User: The target is FeS cluster biogenesis domain-containing protein: MELHISSLAKERLKKSLGDQPGYFKLFYDTEGCGCNGIIVILIVDQPEQFDVEIDSNLFPFLVDPKQQHNLDESMKLDAEENYPAYKLSSDSNSFGSNIRVRDIRGSKTTTDESSSCLLS

The starting antibody Fv, numbered sequentially along each chain, is: VH: EVQLVQSGAEVKKPGASVKVSCKASGYTFTDYYMHWVRQAPGQGLEWIGGIEPEVDLKYYRRKFQGRVTMTADTSTSTVYMELSSLRSEDTAVYYCARALGPNLRYPNLFGYWGQGTLVTVSS VL: DVQVTQSPSSLSASVGDRVTITCRSSQSLLSTSGRNYLSWYLHKPGKAPQLLIYDASTRASGVPDRFSGSGSGTDFTLTISSLQPEDFATYYCLQRLYFPGTFGQGTKVEIK

This is the structural model for those sequences.
């Protein structure tokens, strides 16, 4: 599995990581607002057991092996020029064009950015 | 020709720090991951971490987090690894190793290696 | 961490012998694309390690054809078809499918 990351995306991912240690993980979130799942870029403190490395030109991204089938073997990650979002695609598929970074270091995550779909 | 030339042997006391350099030549420095791997006497090889030198982004094995710092100087094509709070079990030969290929071509295979730097930690 | 275990830990052999070293992984190293994320390295004391085989069976550039790799999933083999004097060394397998990448404990090939 390979991920080509644009120069703009590399710079923005570095800024999102900051000075603290962390790992990038592609996460197919199916618990959002009734959608067919969305891709999110997580920053995590440590890998989960058996997280799979995705080779990249930045450093390895992680993915849960149970979610690998939602992705292609060769992909591109691009950053939007004027908007804090990413696009993930391959030659045959688009996996999303409004992909966001969610930094969950120091907490167990809930779908906080998707909470707008929850009625209380 | 790809060459990785490391700094010379070091003798350190427990609790000190060591900084090992790896000067690269013969390729585009910022296109390739640089890794650090060590071998303690009588032990196997152990990956320590890696650095992506274009944006100076580091990726450490968990057991070394908090004690290791890797940096890249693109103006001199040199990578540094600093290991702090040294213990006797940190006595090892430390190698820098460049990824086999650029970008998406085998960034996590150790294709080219430095000559090694012996670090001895003794009281 | 995914463990990779080599067998034997050491062996003695003569020049011209066929040598076989195995590497067993605690998890399958076969990706959904059909690639096996297993590589082999040679290491002599006082020298830098050398990549021999990657993707289980692909020879790195400049590696003699007496070295071959085979296997898939959890079981992998490095074979040296006719051992040469320069082949007395320690051999390591490395898995890089699961983070963190992990080396086997090594197999020392000694002169008989």
């Amino acid at each position: 599995m390979e991920l080509h990351i644009s120069s703009l995306a590399k710079e923005r991912l570095k800024k999102s990581l900051g000075d603290q240690p962390g790992y990038f993980k592609l996460f197919y979130d199916t618990e959002g607002c009734g959608c067919n799942g969305i891709i999110v870029i997580l920053i995590v403190d440590q890998p989960e057991q058996f997280d799979v490395e995705i080779d990249s030109n930045l450093f390895p991204f992680l993915v849960d092996p149970k979610q690998q089938h939602n992705l292609d073997e060769s992909m591109k990650l691009d950053a939007e020029e004027n908007y804090p979002a990413y696009k993930l695609s391959s030659d045959s598929n688009s996996f999303g064009s409004n992909i966001r970074v969610r930094d969950i270091r120091g907490s167990k995550t809930t779908t906080d950015e998707s909470s707008s779909c929850l009625l209380s | 020709e790809v060459q990785l030339v490391q700094s010379g042997a070091e003798v350190k006391k427990p609790g000190a720090s060591v900084k090992v350099s790896c000067k690269a030549s013969g390729y585009t420095f910022t296109d390739y991951y640089m890794h650090w791997v060590r071998q303690a006497p009588g032990q196997g090889l152990e990956w320590i971490g890696g650095i992506e030198p274009e944006v100076d982004l580091k990726y450490y094995r968990r057991k070394f987090q908090g004690r290791v710092t890797m940096t890249a100087d693109t103006s001199t094509s040199t990578v540094y690894m600093e290991l702090s709070s040294l213990r006797s079990e940190d006595t090892a030969v430390y190698y820098c190793a460049r990824a086999l290929g650029p970008n998406l071509r085998y960034p996590n295979l150790f294709g080219y290696w430095g000559q090694g730097t012996l670090v001895t930690v003794s009281s | 961490d995914v463990q990779v275990t080599q067998s034997p830990s050491s062996l003695s052999a003569s020049v011209g012998d066929r040598v076989t070293i195995t590497c067993r992984s605690s998890q399958s190293l076969l990706s959904t694309s059909g690639r096996n994320y297993l590589s082999w390295y040679l290491h002599k004391p006082g020298k830098a390690p050398q990549l021999l085989i990657y993707d289980a069976s692909t020879r790195a550039s400049g590696v003699p054809d007496r070295f071959s790799g085979s296997g898939s999933g959890t079981d992998f083999t490095l074979t040296i078809s006719s051992l040469q004097p320069e082949d007395f060394a320690t051999y390591y397998c490395l898995q890089r499918l699961y983070f963190p990448g992990t080396f086997g404990q090594g197999t020392k090939v000694e002169i008989k």

Reply: Every structure and binding outcome here is predicted rather than measured.

User: Suppose heavy Y33M/light Y98V is present. Does the antibody become a poorer binder?

Reply: Yes, a far poorer one is predicted. Heavy Tyr33 lies against target Phe59 and hydrogen-bonds to its backbone, while light Tyr98 covers target Phe50 and Val52. Losing either ring could be responsible, and no reliable pose emerges.

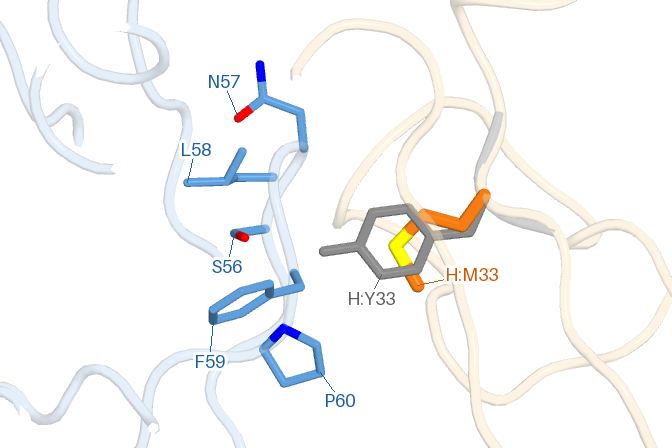
Heavy Y33M is overlaid on the parent pose near target Phe59, with the old side chain gray, the new orange and target residues blue. The close-ups each come from a single predicted structure, whose polar contacts are dashed; only those that persist from model to model count as bonds in the text.

User: Is heavy E52W/light Y98M likely to hurt the interaction?

Reply: Yes, it is predicted to hurt badly, leaving the pose uncertain. Heavy Glu52 only grazes target Lys10 and Asn57. Tryptophan may crowd that spot, but the light Tyr98 ring disappears too.

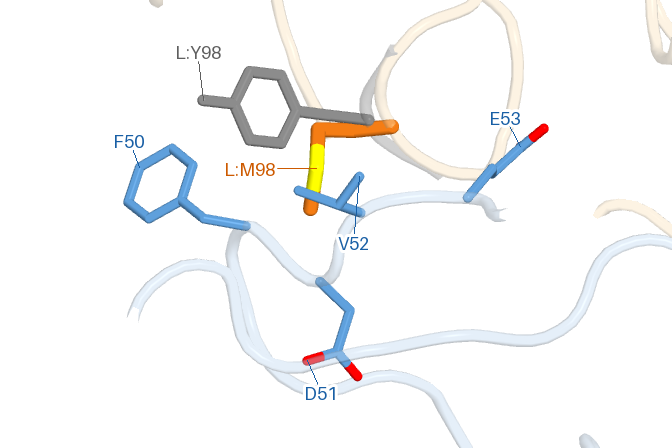
Light Y98M is overlaid on the parent pose near target Phe50 and Val52.

User: After heavy Y59E, does the antibody attach better?

Reply: No, it is expected to attach less well, with no dependable pose. Heavy Tyr59 rests on target Tyr23, Phe59 and Pro60, a largely nonpolar patch that probably suits a ring better than a charge.

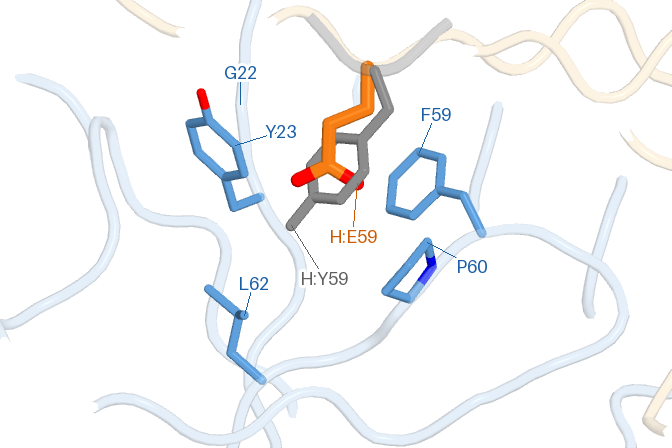
Heavy Y59E is overlaid on the parent pose near target Tyr23, Phe59 and Pro60.

User: Is the target bound less tightly after heavy E54M/L57M?

Reply: Yes, less tightly in the prediction. In CDR-H2, heavy Glu54 forms a salt bridge with target Lys10, and heavy Leu57 touches target Leu17, Leu58 and Phe59. Methionine offers neither charge nor branching, but with the pose unresolved, either could matter.

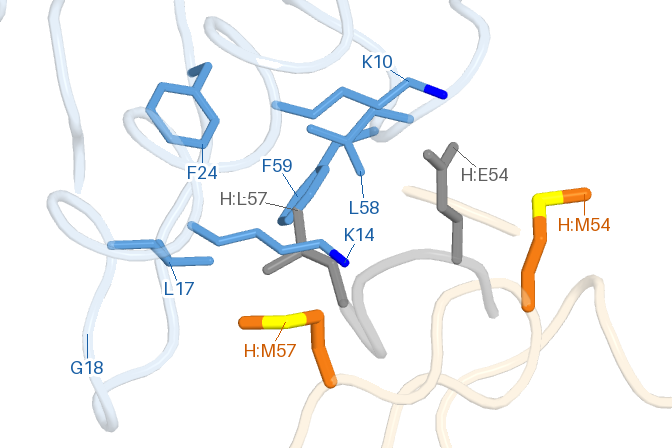
Heavy E54M/L57M is shown with target Lys10, Leu17, Leu58 and Phe59.

User: Does heavy L104A/light Y37R weaken or strengthen the grip?

Reply: It strengthens the predicted grip, and this design becomes the parent sequence. Light Arg37 trades a hydrogen bond to the target Met1 backbone for a salt bridge with target Asp55. Heavy Ala104 meets target Ser56 and Asn57 instead of His4 and Ser56. The charge pair or the smaller side chain may help; neither is isolated.

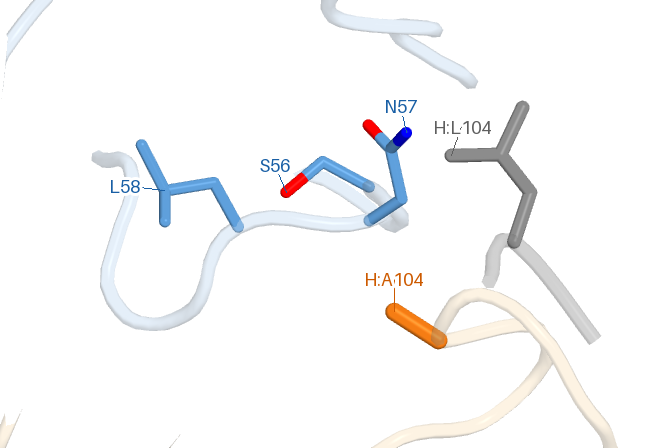
Heavy L104A is shown near target Ser56 and Asn57, with the old binder overlaid on the new pose.

User: Suppose heavy H35L/light Q27R is added. Is this a poorer binder?

Reply: No, it is modelled as about equal, so the parent sequence stays. Heavy Leu35 loses histidine's contact with target Phe59, while light Arg27 leans on target Phe50 as glutamine does.

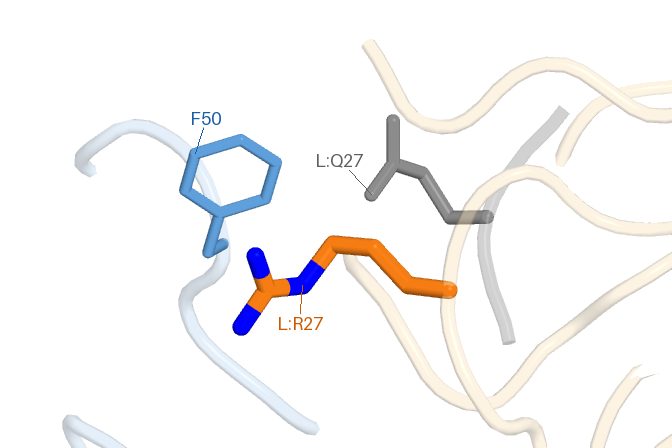
Light Q27R is shown with target Phe50.

User: Is heavy P107E/light Y98F likely to hurt?

Reply: Yes, predicted binding falls sharply, with no trustworthy pose. In the parent sequence, heavy Pro107 touches target Phe59, and light Tyr98 touches target Phe50 and Val52. Glutamate adds charge and may loosen CDR-H3, whereas phenylalanine removes only a hydroxyl.

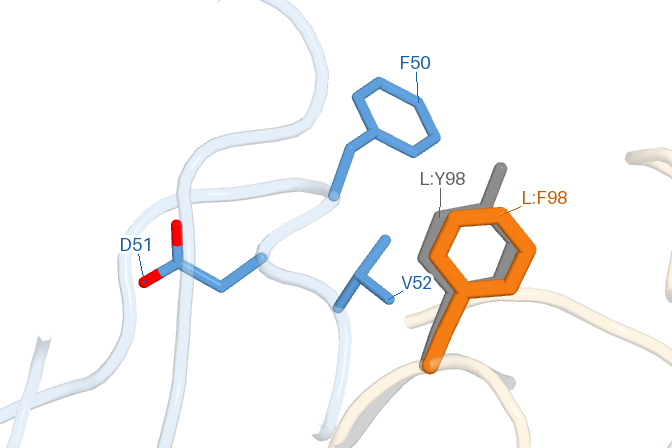
Light Y98F is shown with target Phe50, Asp51 and Val52.

User: Does the antibody attach better after heavy E54T/light F99V?

Reply: No, far less well by prediction, and its placement is unclear. Heavy Glu54 bonds with target Ser7 and Lys10, and light Phe99 nestles among target Tyr23, Pro47, Glu53, Pro60 and Leu62. The shorter replacements probably reach fewer of these partners.

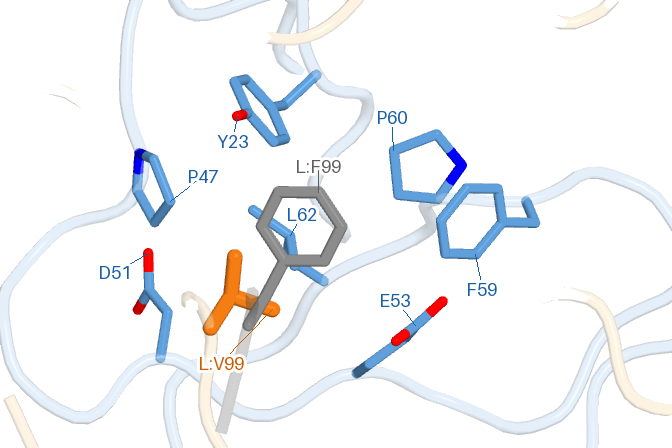
Light F99V is shown with target Tyr23, Pro47 and Leu62.

User: Is the target held less tightly after heavy N108L/light F99P?

Reply: Yes, computed binding is weaker. Heavy Leu108 loses asparagine's hydrogen bond to target Glu53, which also loses its salt bridge with light Arg96. Light Pro99 retains target Pro47 and Leu62 but misses Tyr23 and Pro60. Both polar and packing losses may contribute.

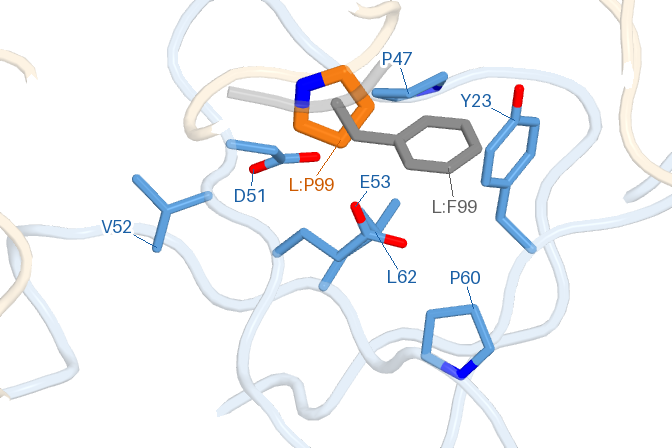
Light F99P is shown with target Tyr23, Pro47, Glu53 and Leu62.

User: Does heavy V55R/A104S weaken or strengthen the grip?

Reply: It greatly weakens the predicted grip, and no pose is convincing. Heavy Val55 sits against target Lys10 and Lys14, where arginine could be repelled. Serine also adds polarity where heavy Ala104 meets target Ser56 and Asn57, so the cause remains open.

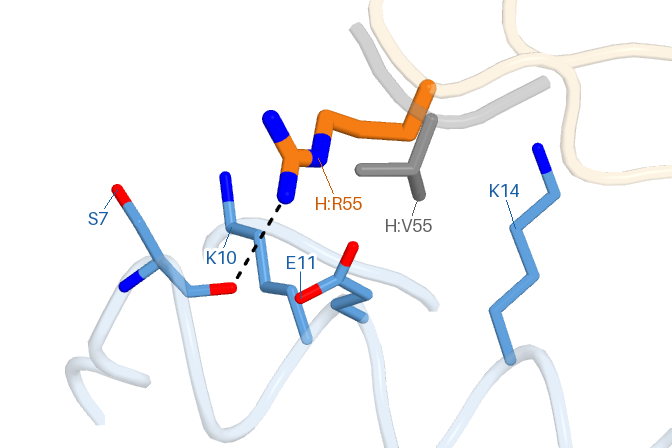
Heavy V55R is shown with target Lys10 and Lys14.

User: Suppose light Y98F comes alone. Is the binder poorer?

Reply: No, it is predicted to be about as good, and the parent sequence stays. The ring still covers target Phe50 and Val52, so the hydroxyl seems dispensable. This points to heavy P107E as the likely problem in the earlier pair.

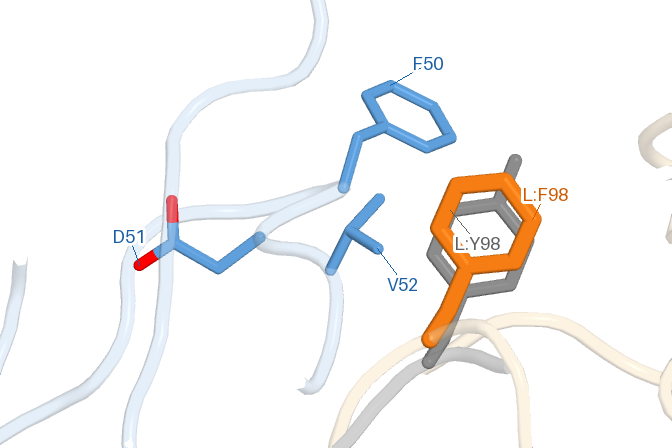
Light Y98F is shown with target Phe50 and Val52.

User: Is light L97Y likely to hurt the interaction?

Reply: No, the modelled interaction is about the same, and leucine is kept. Either residue contacts target Val52 and pairs backbone to backbone with target Glu53, a bond that needs no particular side chain.

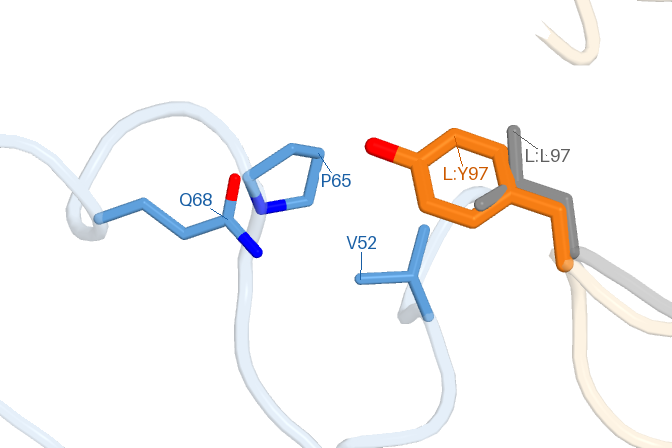
Light L97Y is shown with target Val52, Pro65 and Gln68.

User: After heavy L57I, does the antibody attach better?

Reply: Yes, it is predicted to attach far better, giving a new parent sequence. Heavy Ile57 touches target Lys14 and Leu17 instead of Leu17 and Leu58. Heavy Lys58 gains a backbone hydrogen bond with target Gly22 and, like heavy Tyr60, reaches target Pro21, although the salt bridge to target Lys10 is lost. Branching nearer the backbone may settle this stretch against the target.

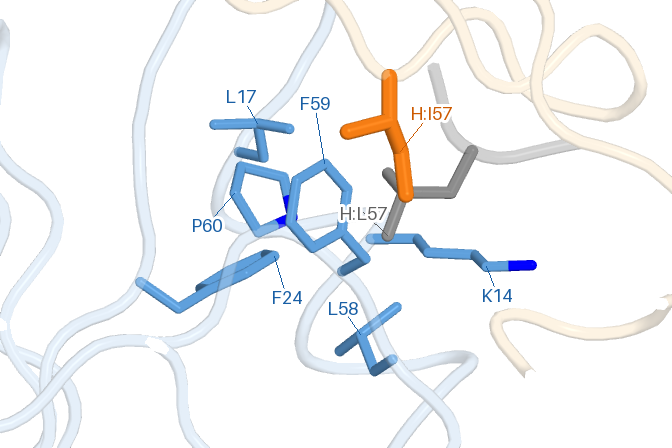
Heavy L57I is shown with target Lys14, Leu17 and Leu58.

User: Is the target bound less tightly after heavy E52N/K58P?

Reply: No, more tightly in the prediction, so both substitutions are kept. Where heavy Glu52 merely brushes target Lys14, asparagine hydrogen-bonds to the backbone of target Asn57 and Leu58, plausibly because its amide can donate hydrogen bonds. Heavy Pro58 gives up lysine's contacts with target Asp19, Pro21 and Gly22. The pose shifts and heavy Glu54 regains target Lys10, so neither substitution earns sole credit.

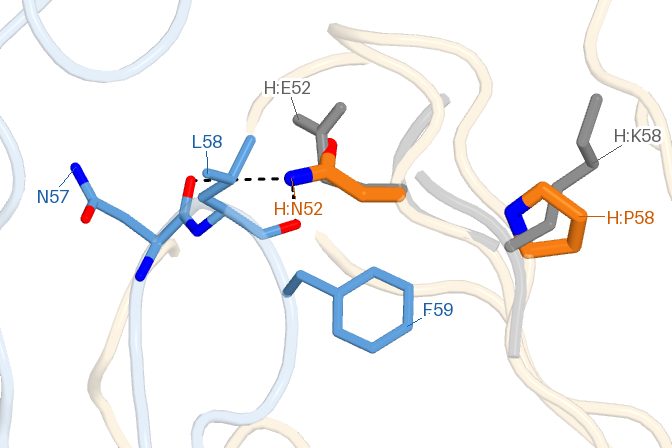
Heavy E52N/K58P is shown near target Asn57, Leu58 and Phe59, with the old binder overlaid on the new pose.

User: Which design is best overall?

Reply: The one carrying heavy E52N/L57I/K58P/L104A and light Y37R, confidently modelled and predicted to bind far better than the start: VH: EVQLVQSGAEVKKPGASVKVSCKASGYTFTDYYMHWVRQAPGQGLEWIGGINPEVDIPYYRRKFQGRVTMTADTSTSTVYMELSSLRSEDTAVYYCARALGPNARYPNLFGYWGQGTLVTVSS VL: DVQVTQSPSSLSASVGDRVTITCRSSQSLLSTSGRNRLSWYLHKPGKAPQLLIYDASTRASGVPDRFSGSGSGTDFTLTISSLQPEDFATYYCLQRLYFPGTFGQGTKVEIK

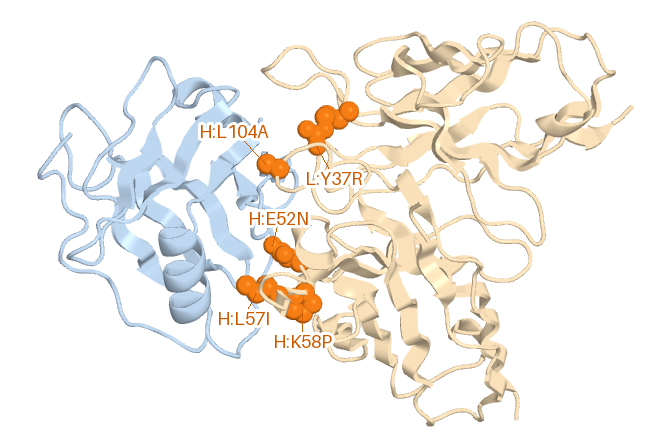
The whole complex shows the target pale blue, the binder pale orange and side chains differing from the start as orange spheres.

User: What does this target want from a binder?

Reply: The predictions favor aromatic rings on its nonpolar patches: heavy Tyr33 and Tyr59 around target Phe59 and Pro60, light Phe99 by target Tyr23 and Leu62, and tyrosine or phenylalanine at light 98 over target Phe50 and Val52. Isoleucine at heavy 57 is the clearest single gain.

From paired substitutions, they also favor heavy Asn52 with Pro58, and a small heavy Ala104 with light Arg37. Target Glu53 and Asp55 are well matched by light Arg96 and Arg37 and heavy Asn108.

They argue against removing those rings, placing glutamate at heavy 59 or 107 and, less certainly, putting arginine beside target Lys10 and Lys14.